User: The target is a predicted transcriptional regulator from Actinomycetes, possibly just one domain of it.

Target sequence: MVSRGELEQRVMEILWESSESRSVADVHAIMNEERELAYTTVMTVLDRLAKKGLARRELVNRAWQYEPADPQHAVVAREMAALLAGLRPAVRTEALVELSKSLSDEDRAALHAS

Starting binder: MKKKASAYERRKSGFKTGEARELFEYFIDLEYAGHELLGLIDALEEMIKSGKYSPEEEKEIREAINLLKDKLKFISEAIEFILKKMAQ

Backbone model:
């Protein structure tokens, strides 16, 4: 059984991986390769994502086309910031130290250049 | 620069016969109907959330929602059938 949140996340991943907007049929075809899903399940998830502002949509030739509202890195950074904001400063610092141990040299260099 | 064609537009442009174009038009009409049903369901759910209705009225609204969901299921199955036909 897949939760609504798991379906929403998978749809967002599909949209972020796409270089162009996607119709409901496009998203359904991709997701249906992974598991059997009703067409209107995908339609409902995309509609909800658009109403939440996580996806943008445009009516093109009588069909909705979807794309992500924000790039994936911006969404992930916002989520990470929210997790850290709920911690006391000492715990936040310790968490950041632990995270730093897993950084690649490339990522560490990118952070220093920012 | 022109907006890049969606996969939907590319799928439409790939049709080679009049029968394939009819299937595509049926698919478009069914998808439109599906979106309309979702909108009606959403409106009814908002009515329940408003708190303006008696428990008896909310029961009737939920029954209407269930009937619309049943029709949405039928539309879903019809769309899947047509999409499979177009892929052949």
């Amino acid at each position: 059984m897949v939760s609504r949140g798991e379906l929403e996340q998978r749809v967002m991943e599909i949209l972020w991986e796409s270089s162009e907007s996607r119709s409901v049929a496009d998203v359904h075809a991709i997701m249906n390769e992974e598991r059997e899903l009703a067409y209107t399940t995908v339609m409902t998830v995309l509609d909800r994502l658009a109403k939440k502002g996580l996806a943008r949509r445009e009516l093109v030739n009588r069909a909705w086309q979807y794309e992500p509202a924000d790039p994936q890195h911006a969404v992930v950074a916002r989520e990470m910031a929210a997790l850290l904001a709920g911690l006391r400063p000492a715990v936040r610092t310790e968490a950041l130290v632990e995270l730093s141990k897993s950084l690649s040299d490339e990522d560490r260099a990118a952070l220093h250049a920012s | 620069m022109k907006k890049k064609a969606s996969a939907y537009e590319r799928r439409k442009s790939g049709f080679k016969t009049g029968e394939a174009r009819e299937l595509f038009e049926y698919f478009i009409d069914l998808e439109y109907a599906g979106h309309e049903l979702l909108g009606l369901i959403d409106a009814l759910e908002e009515m329940i959330k408003s708190g303006k209705y008696s428990p008896e009225e909310e029961k009737e609204i939920r029954e209407a929602i269930n009937l619309l969901k049943d029709k949405l299921k039928f539309i879903s199955e019809a769309i899947e059938f047509i999409l499979k036909k177009m892929a052949q």

All structures and outcomes here come from computation, not from measured binding.

The first candidate changes the binder by R11K, I28N, L38V and S76N. On the target, Arg11 grazes Asp26, Ile28 touches Arg62, Leu38 touches Met43 and Thr44, and Ser76 hydrogen-bonds to Thr40 and the Tyr39–Thr40 backbone. Does the set help, hurt or do nothing?

Expert: It is predicted to help, and becomes the working design. Lys11 makes no steady contact, while the other new residues keep their predecessors' partners. Binder His35 gains a hydrogen bond to target Asp47. Binder Glu25 and Asp42 lose salt bridges, but Asp42 also escapes Asp47's like charge. That may contribute, though no single change can be credited.

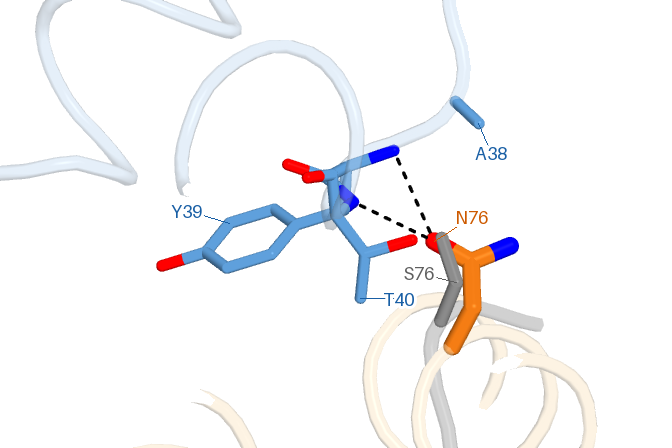
S76N beside target Ala38, Tyr39 and Thr40, with the old side chain gray, the new orange and the target blue. Dashes in these pictures mark polar contacts in a single prediction; only those that persist from model to model count as bonds in the text.

User: Binder Glu46 grazes target Lys51, and Glu80 rests on target Tyr39, hydrogen-bonding to its backbone. What happens with E46H and E80D?

Expert: Predicted binding deteriorates sharply, with no reliable placement of the binder. The shorter aspartate may not reach that backbone.

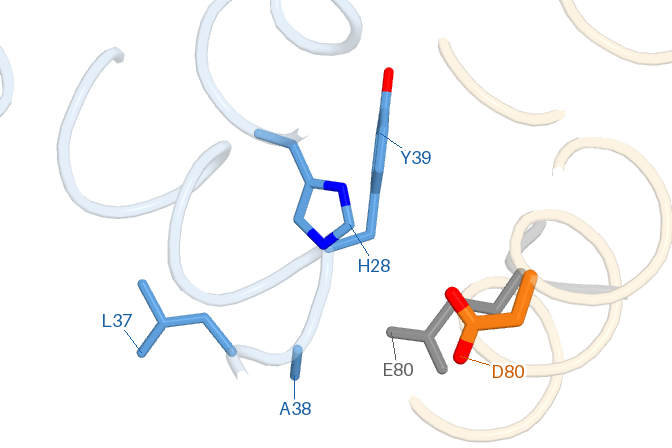
E80D near target His28, Leu37, Ala38 and Tyr39.

User: Binder Glu31 hydrogen-bonds to target Tyr39 and lies against it and Met43, Glu80 bonds to Tyr39's backbone, and Ala5 and Phe24 lack steady contacts. True or false: A5N, F24L, E31G and E80A strengthen binding.

Expert: False; modelled binding is far weaker and the pose uncertain. Glycine and alanine cannot supply those side-chain hydrogen bonds, a plausible cause.

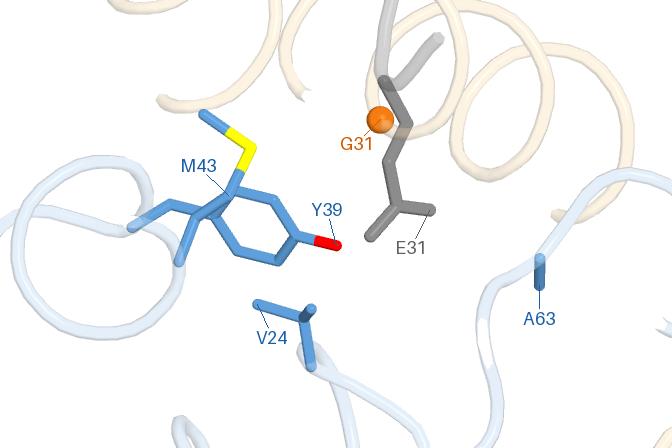
E31G with target Val24, Tyr39, Met43 and Ala63.

User: How do K4A and R10K rate? Neither first-helix residue steadily touches the target.

Expert: They help in the prediction, and both join the working design. The new residues make no steady contact either, so contacts don't explain the gain.

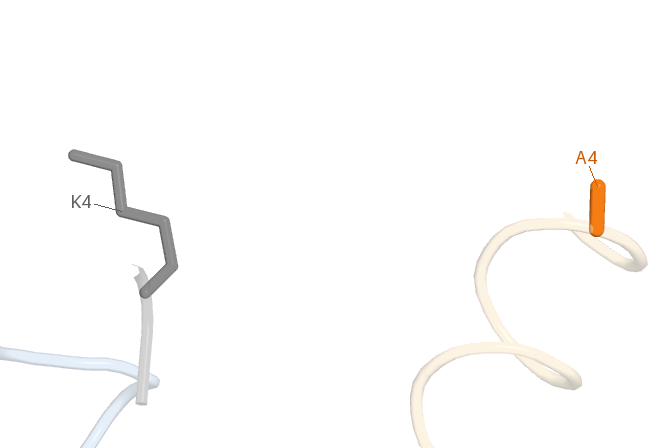
K4A, with the old binder laid onto the new pose and no target residue nearby.

User: What follows from K12N, D29P, E31S and V38Y? Lys12 has no steady partner. On the target, Asp29 forms a salt bridge with Arg62, Glu31 holds Tyr39 and Met43, and Val38 meets Met43 and Thr44.

Expert: Binding is expected to fall steeply, and no dependable pose emerges. Proline removes the charge and may distort the second helix, while tyrosine may crowd the interface.

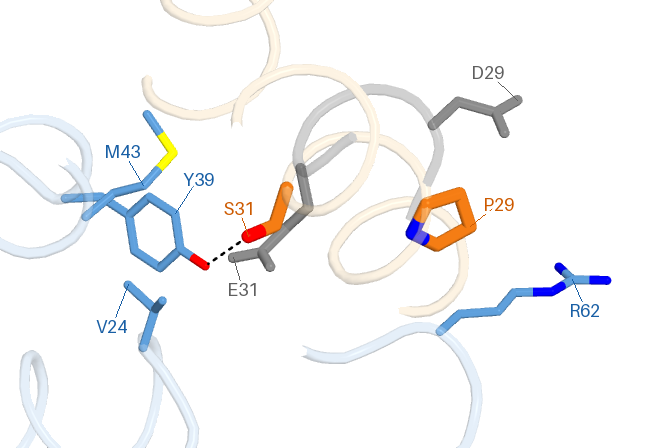
E31S and D29P near target Val24, Tyr39, Met43 and Arg62.

User: Binder His35 sits against target Met43 and Trp64 and hydrogen-bonds to Asp47; Glu58 has no steady partner. Is it true that H35G with E58A strengthens binding?

Expert: No, computed binding is much weaker. Gly35 only brushes Met43, Ala58 stays clear, and binder Asp42 again nears target Asp47. Losing histidine's packing and hydrogen bond is the likeliest reason.

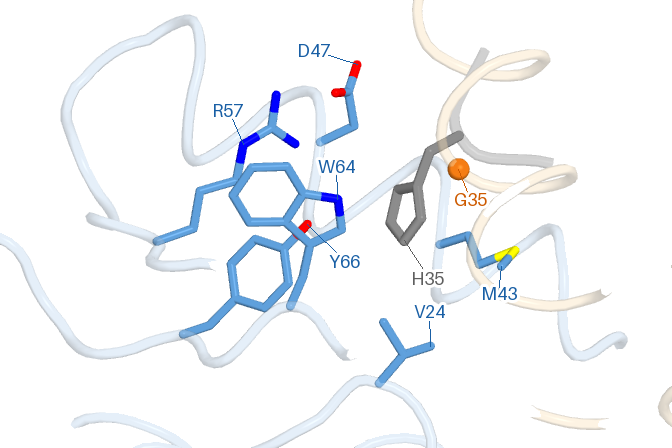
H35G among target Val24, Met43, Asp47, Arg57, Trp64 and Tyr66.

User: Rate K12L, E31L, V38S and L72R. Lys12 is free of the target, Glu31 engages its Tyr39 and Met43, Val38 its Met43 and Thr44, and Leu72 its Thr40.

Expert: They hurt badly in the model, leaving the binding mode unresolved. Leucine cannot make glutamate's hydrogen bond, and serine and arginine put polar groups where nonpolar ones fitted. Any of these could matter.

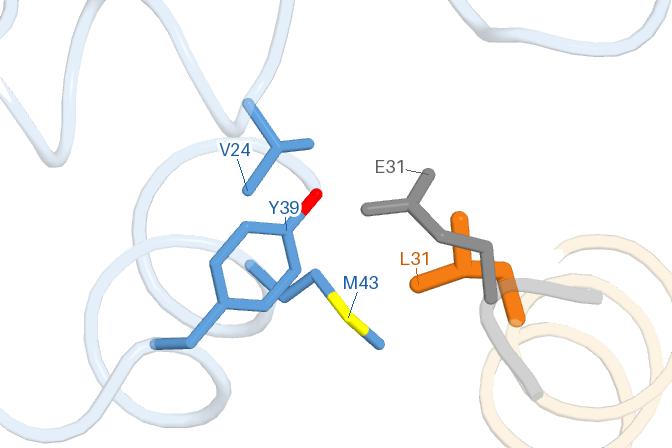
E31L beside target Val24, Tyr39 and Met43.

User: What happens with N28Q, V38M, D42Y and L83M? On the target, Asn28 touches Arg62, Val38 touches Met43 and Thr44, Asp42 now pairs with Arg48, and Leu83 touches Tyr39.

Expert: Predicted binding drops greatly and the binder shifts. Gln28 grazes target Asn61, Met38 reaches Met43, Asp47 and Lys51, Tyr42 meets Lys51, and Met83 stays on Tyr39. The binder loses His35's hydrogen bond and Asn76's bond to Tyr39, perhaps because bulkier side chains displace it.

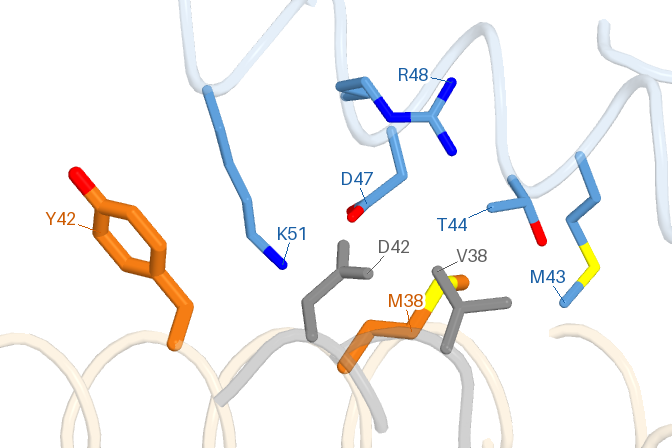
V38M and D42Y with target Met43, Thr44, Asp47, Arg48 and Lys51.

User: True or false: F27L, D29E, E31Q and L72N strengthen binding. Phe27 and Glu31 contact the target's Tyr39, Asp29 its Arg62, and Leu72 its Thr40.

Expert: False; the prediction is far weaker, without a trustworthy pose. Several changes look conservative, but together they alter ring packing, reach and charge, so the cause is unclear.

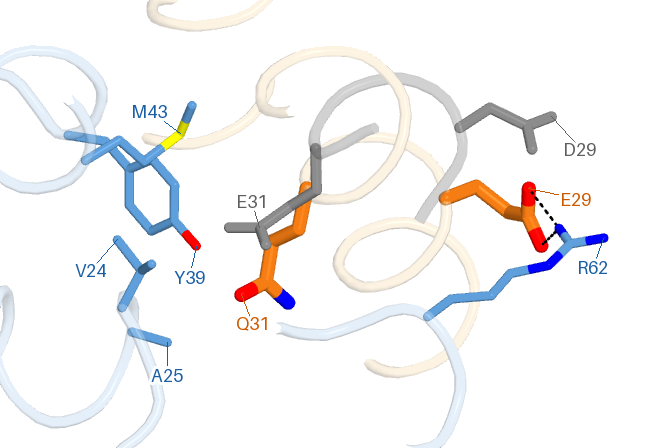
E31Q and D29E near target Val24, Ala25, Tyr39, Met43 and Arg62.

User: Do K12E, E25D, V38A and E80D help or hurt? Lys12 is unpartnered. On the target, Glu25 skims Arg62, Val38 meets Met43 and Thr44, and Glu80 bonds to Tyr39's backbone.

Expert: They are predicted to hurt greatly, and the docking is uncertain. Alanine offers less packing surface. E80D appears in another large loss, again suggesting that reach matters, though it never comes alone.

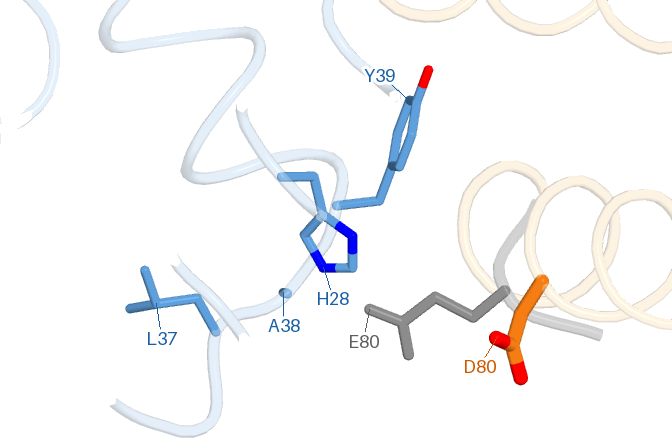
E80D alongside target His28, Leu37, Ala38 and Tyr39.

User: What becomes of binding with E31I, H35M, L72S and I79F? Glu31 and Ile79 contact the target's Tyr39, His35 its Met43, Asp47 and Trp64, and Leu72 its Thr40.

Expert: It probably deteriorates severely; the model finds no convincing arrangement. Nonpolar residues at 31 and 35 would forfeit the hydrogen bonds to Tyr39 and Asp47.

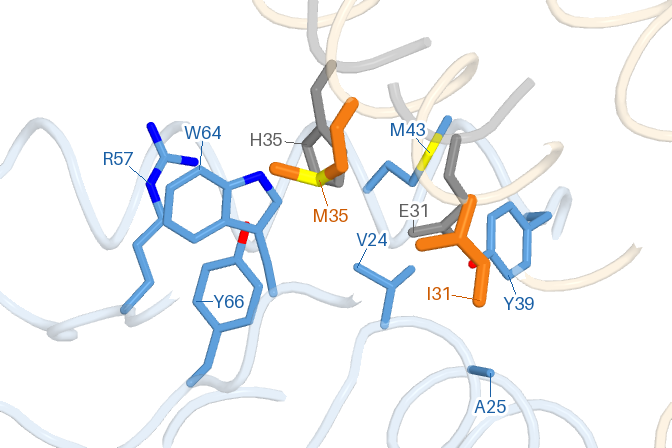
H35M and E31I near target Val24, Tyr39, Met43 and Trp64.

User: On the target, Asp29 pairs with Arg62, His35 bonds to Asp47, Val38 touches Met43 and Thr44, and Asn76 bonds to Tyr39 and Thr40. Do D29R, H35F, V38I and N76V strengthen binding?

Expert: No, modelled binding weakens greatly and the pose moves. Arg29 hardly meets the like-charged Arg62, Ile38 keeps only Met43, and Val76 merely rests on Thr40. Phe35 lies against target Val24, Met43, Asp47 and Trp64, but packing apparently cannot replace the lost polar bonds.

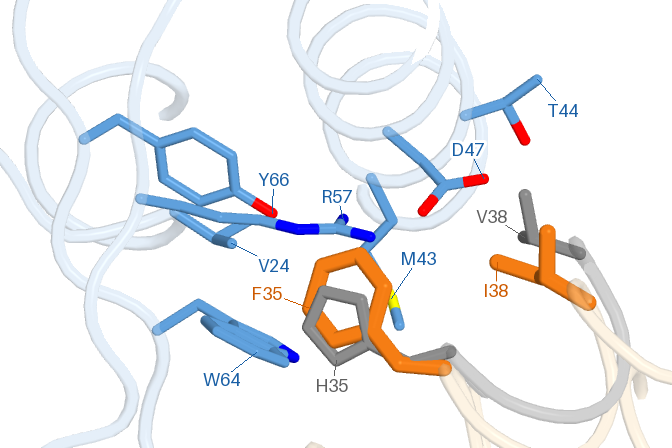
H35F and V38I near target Met43, Thr44, Asp47 and Trp64.

User: Rate K2S with E31S. Lys2 has no steady contact, while Glu31 bonds to target Tyr39 and touches Met43.

Expert: The pair is predicted to hurt. In a shifted pose, Ser2 brushes target Ala29, and Ser31 scarcely reaches Tyr39 or Met43. Serine is polar but probably too short.

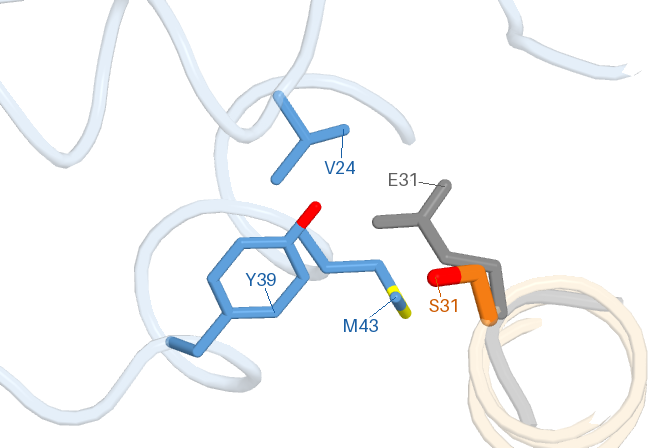
E31S with target Val24, Tyr39 and Met43.

User: Binder Phe27 lies against target Tyr39, and Gly34 grazes target Met43. What do F27K and G34A do?

Expert: Expected binding declines as the binder repositions. Ala34 settles against Met43, but Lys27 only skims target Ala25 and Tyr39, and binder Val38 leaves target Thr44. Lysine may be a poor substitute for an aromatic ring here.

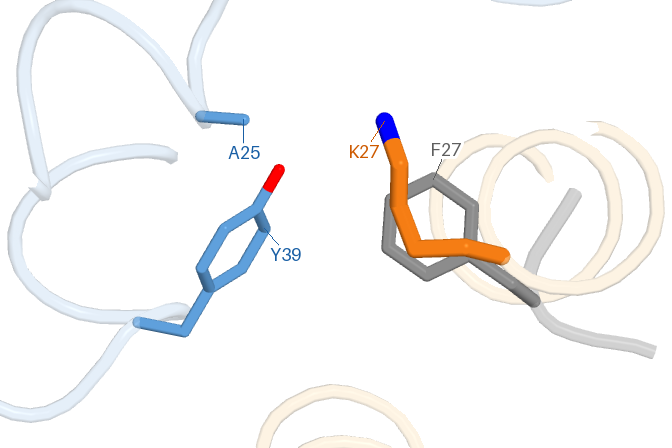
F27K near target Ala25 and Tyr39.

User: Phe15, in a binder loop, has no steady contact, and Asn28 touches target Arg62. True or false: F15L with N28T strengthens binding.

Expert: False; computed binding is much weaker, with no credible pose. Contacts don't explain it, since isoleucine also reached Arg62 from position 28. Phe15 might support the binder's own fold.

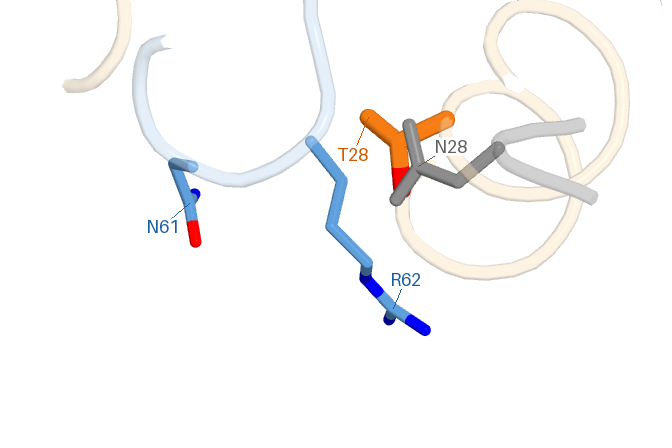
N28T beside target Asn61 and Arg62.

User: How do N76W and I79W rate? Asn76 hydrogen-bonds to target Tyr39 and Thr40, and Ile79 touches Tyr39.

Expert: They hurt heavily in the prediction, leaving placement uncertain. Tryptophans are probably too bulky this close to the target's backbone.

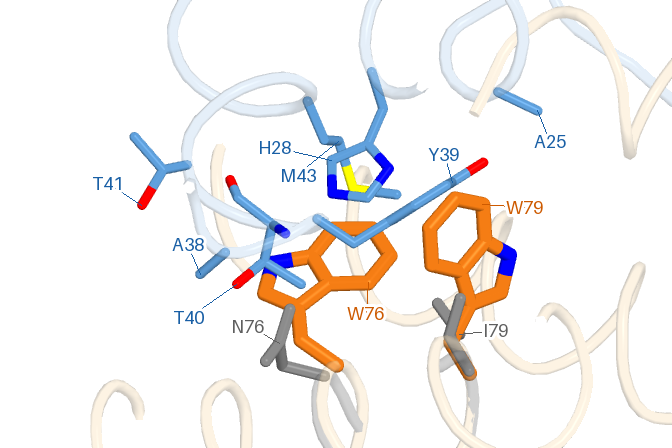
N76W and I79W, laid onto the earlier pose near target Ala38, Tyr39 and Thr40.

User: What happens with F27T and H35E? Phe27 touches the target's Tyr39, and His35 its Met43, Trp64 and Asp47.

Expert: Predicted binding falls sharply, with no settled pose. Threonine gives up the ring, and glutamate would bring a negative charge beside Asp47.

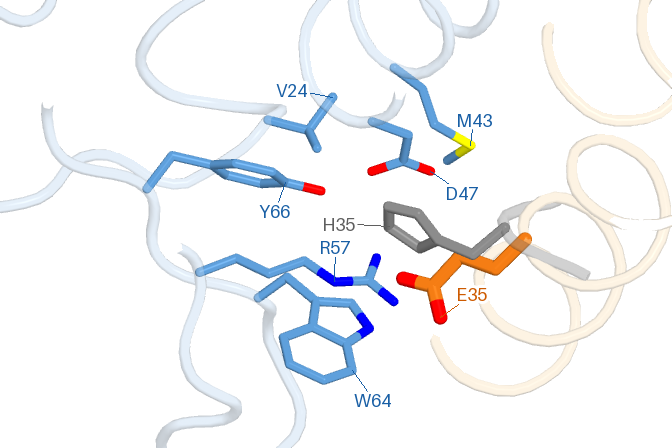
H35E, laid onto the earlier pose near target Met43, Asp47 and Trp64.

User: Binder Glu45 forms a salt bridge with target Arg48, and Ile79 touches target Tyr39. Is binding stronger with E45K and I79M?

Expert: No, it is predicted to be far weaker. Met79 still touches Tyr39, but Lys45 has no steady partner, and binder Asp42 also loses Arg48. The charge reversal is the likelier cause.

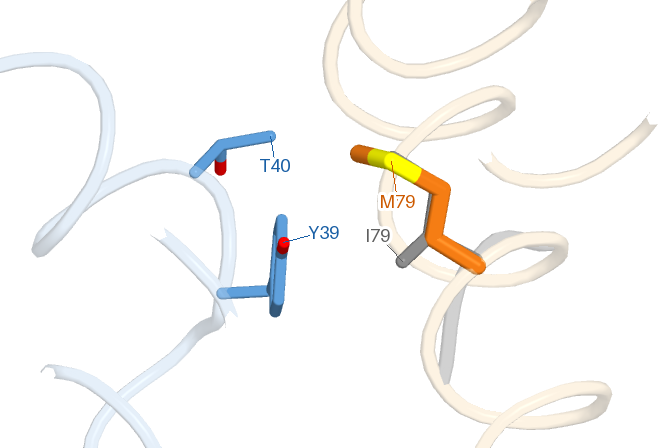
I79M beside target Tyr39 and Thr40.

User: Which design comes out best, and what does this target want?

Expert: The working design carrying K4A, R10K, R11K, I28N, L38V and S76N ranks above the start and has a confidently predicted interface.

Final binder: MKKAASAYEKKKSGFKTGEARELFEYFNDLEYAGHELVGLIDALEEMIKSGKYSPEEEKEIREAINLLKDKLKFINEAIEFILKKMAQ

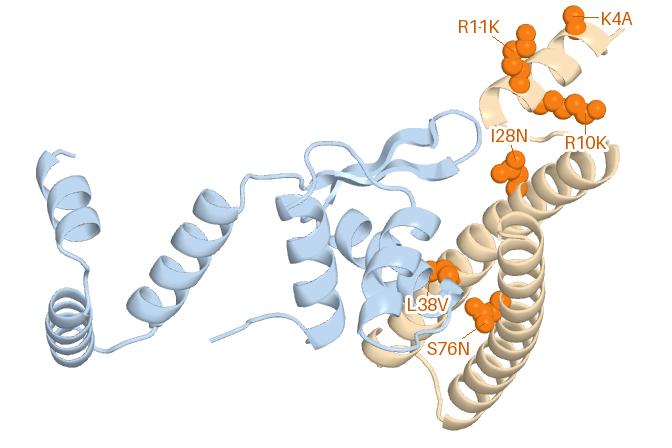
The final complex, target pale blue and binder pale orange, with changed side chains as orange spheres.

The predictions favor surrounding target Tyr39 with the binder's aromatic Phe27, nonpolar Ile79 and Leu83, and long, hydrogen-bonding Glu31 and Glu80. Target Thr40 suits a compact polar residue at binder position 76, with Leu72 alongside.

Around target Met43, they favor a modest nonpolar side chain at 38 and histidine at 35, which both packs and bonds to target Asp47. Target arginines suit acidic partners: binder Asp29 for Arg62, with Asn28 packing alongside, and Asp42 and Glu45 for Arg48.

They disfavor reversing those charges, shortening Glu31 or Glu80, trading hydrogen bonds for nonpolar packing, and adding large rings at 38, 76 or 79. Because every candidate combines changes, each preference remains an inference.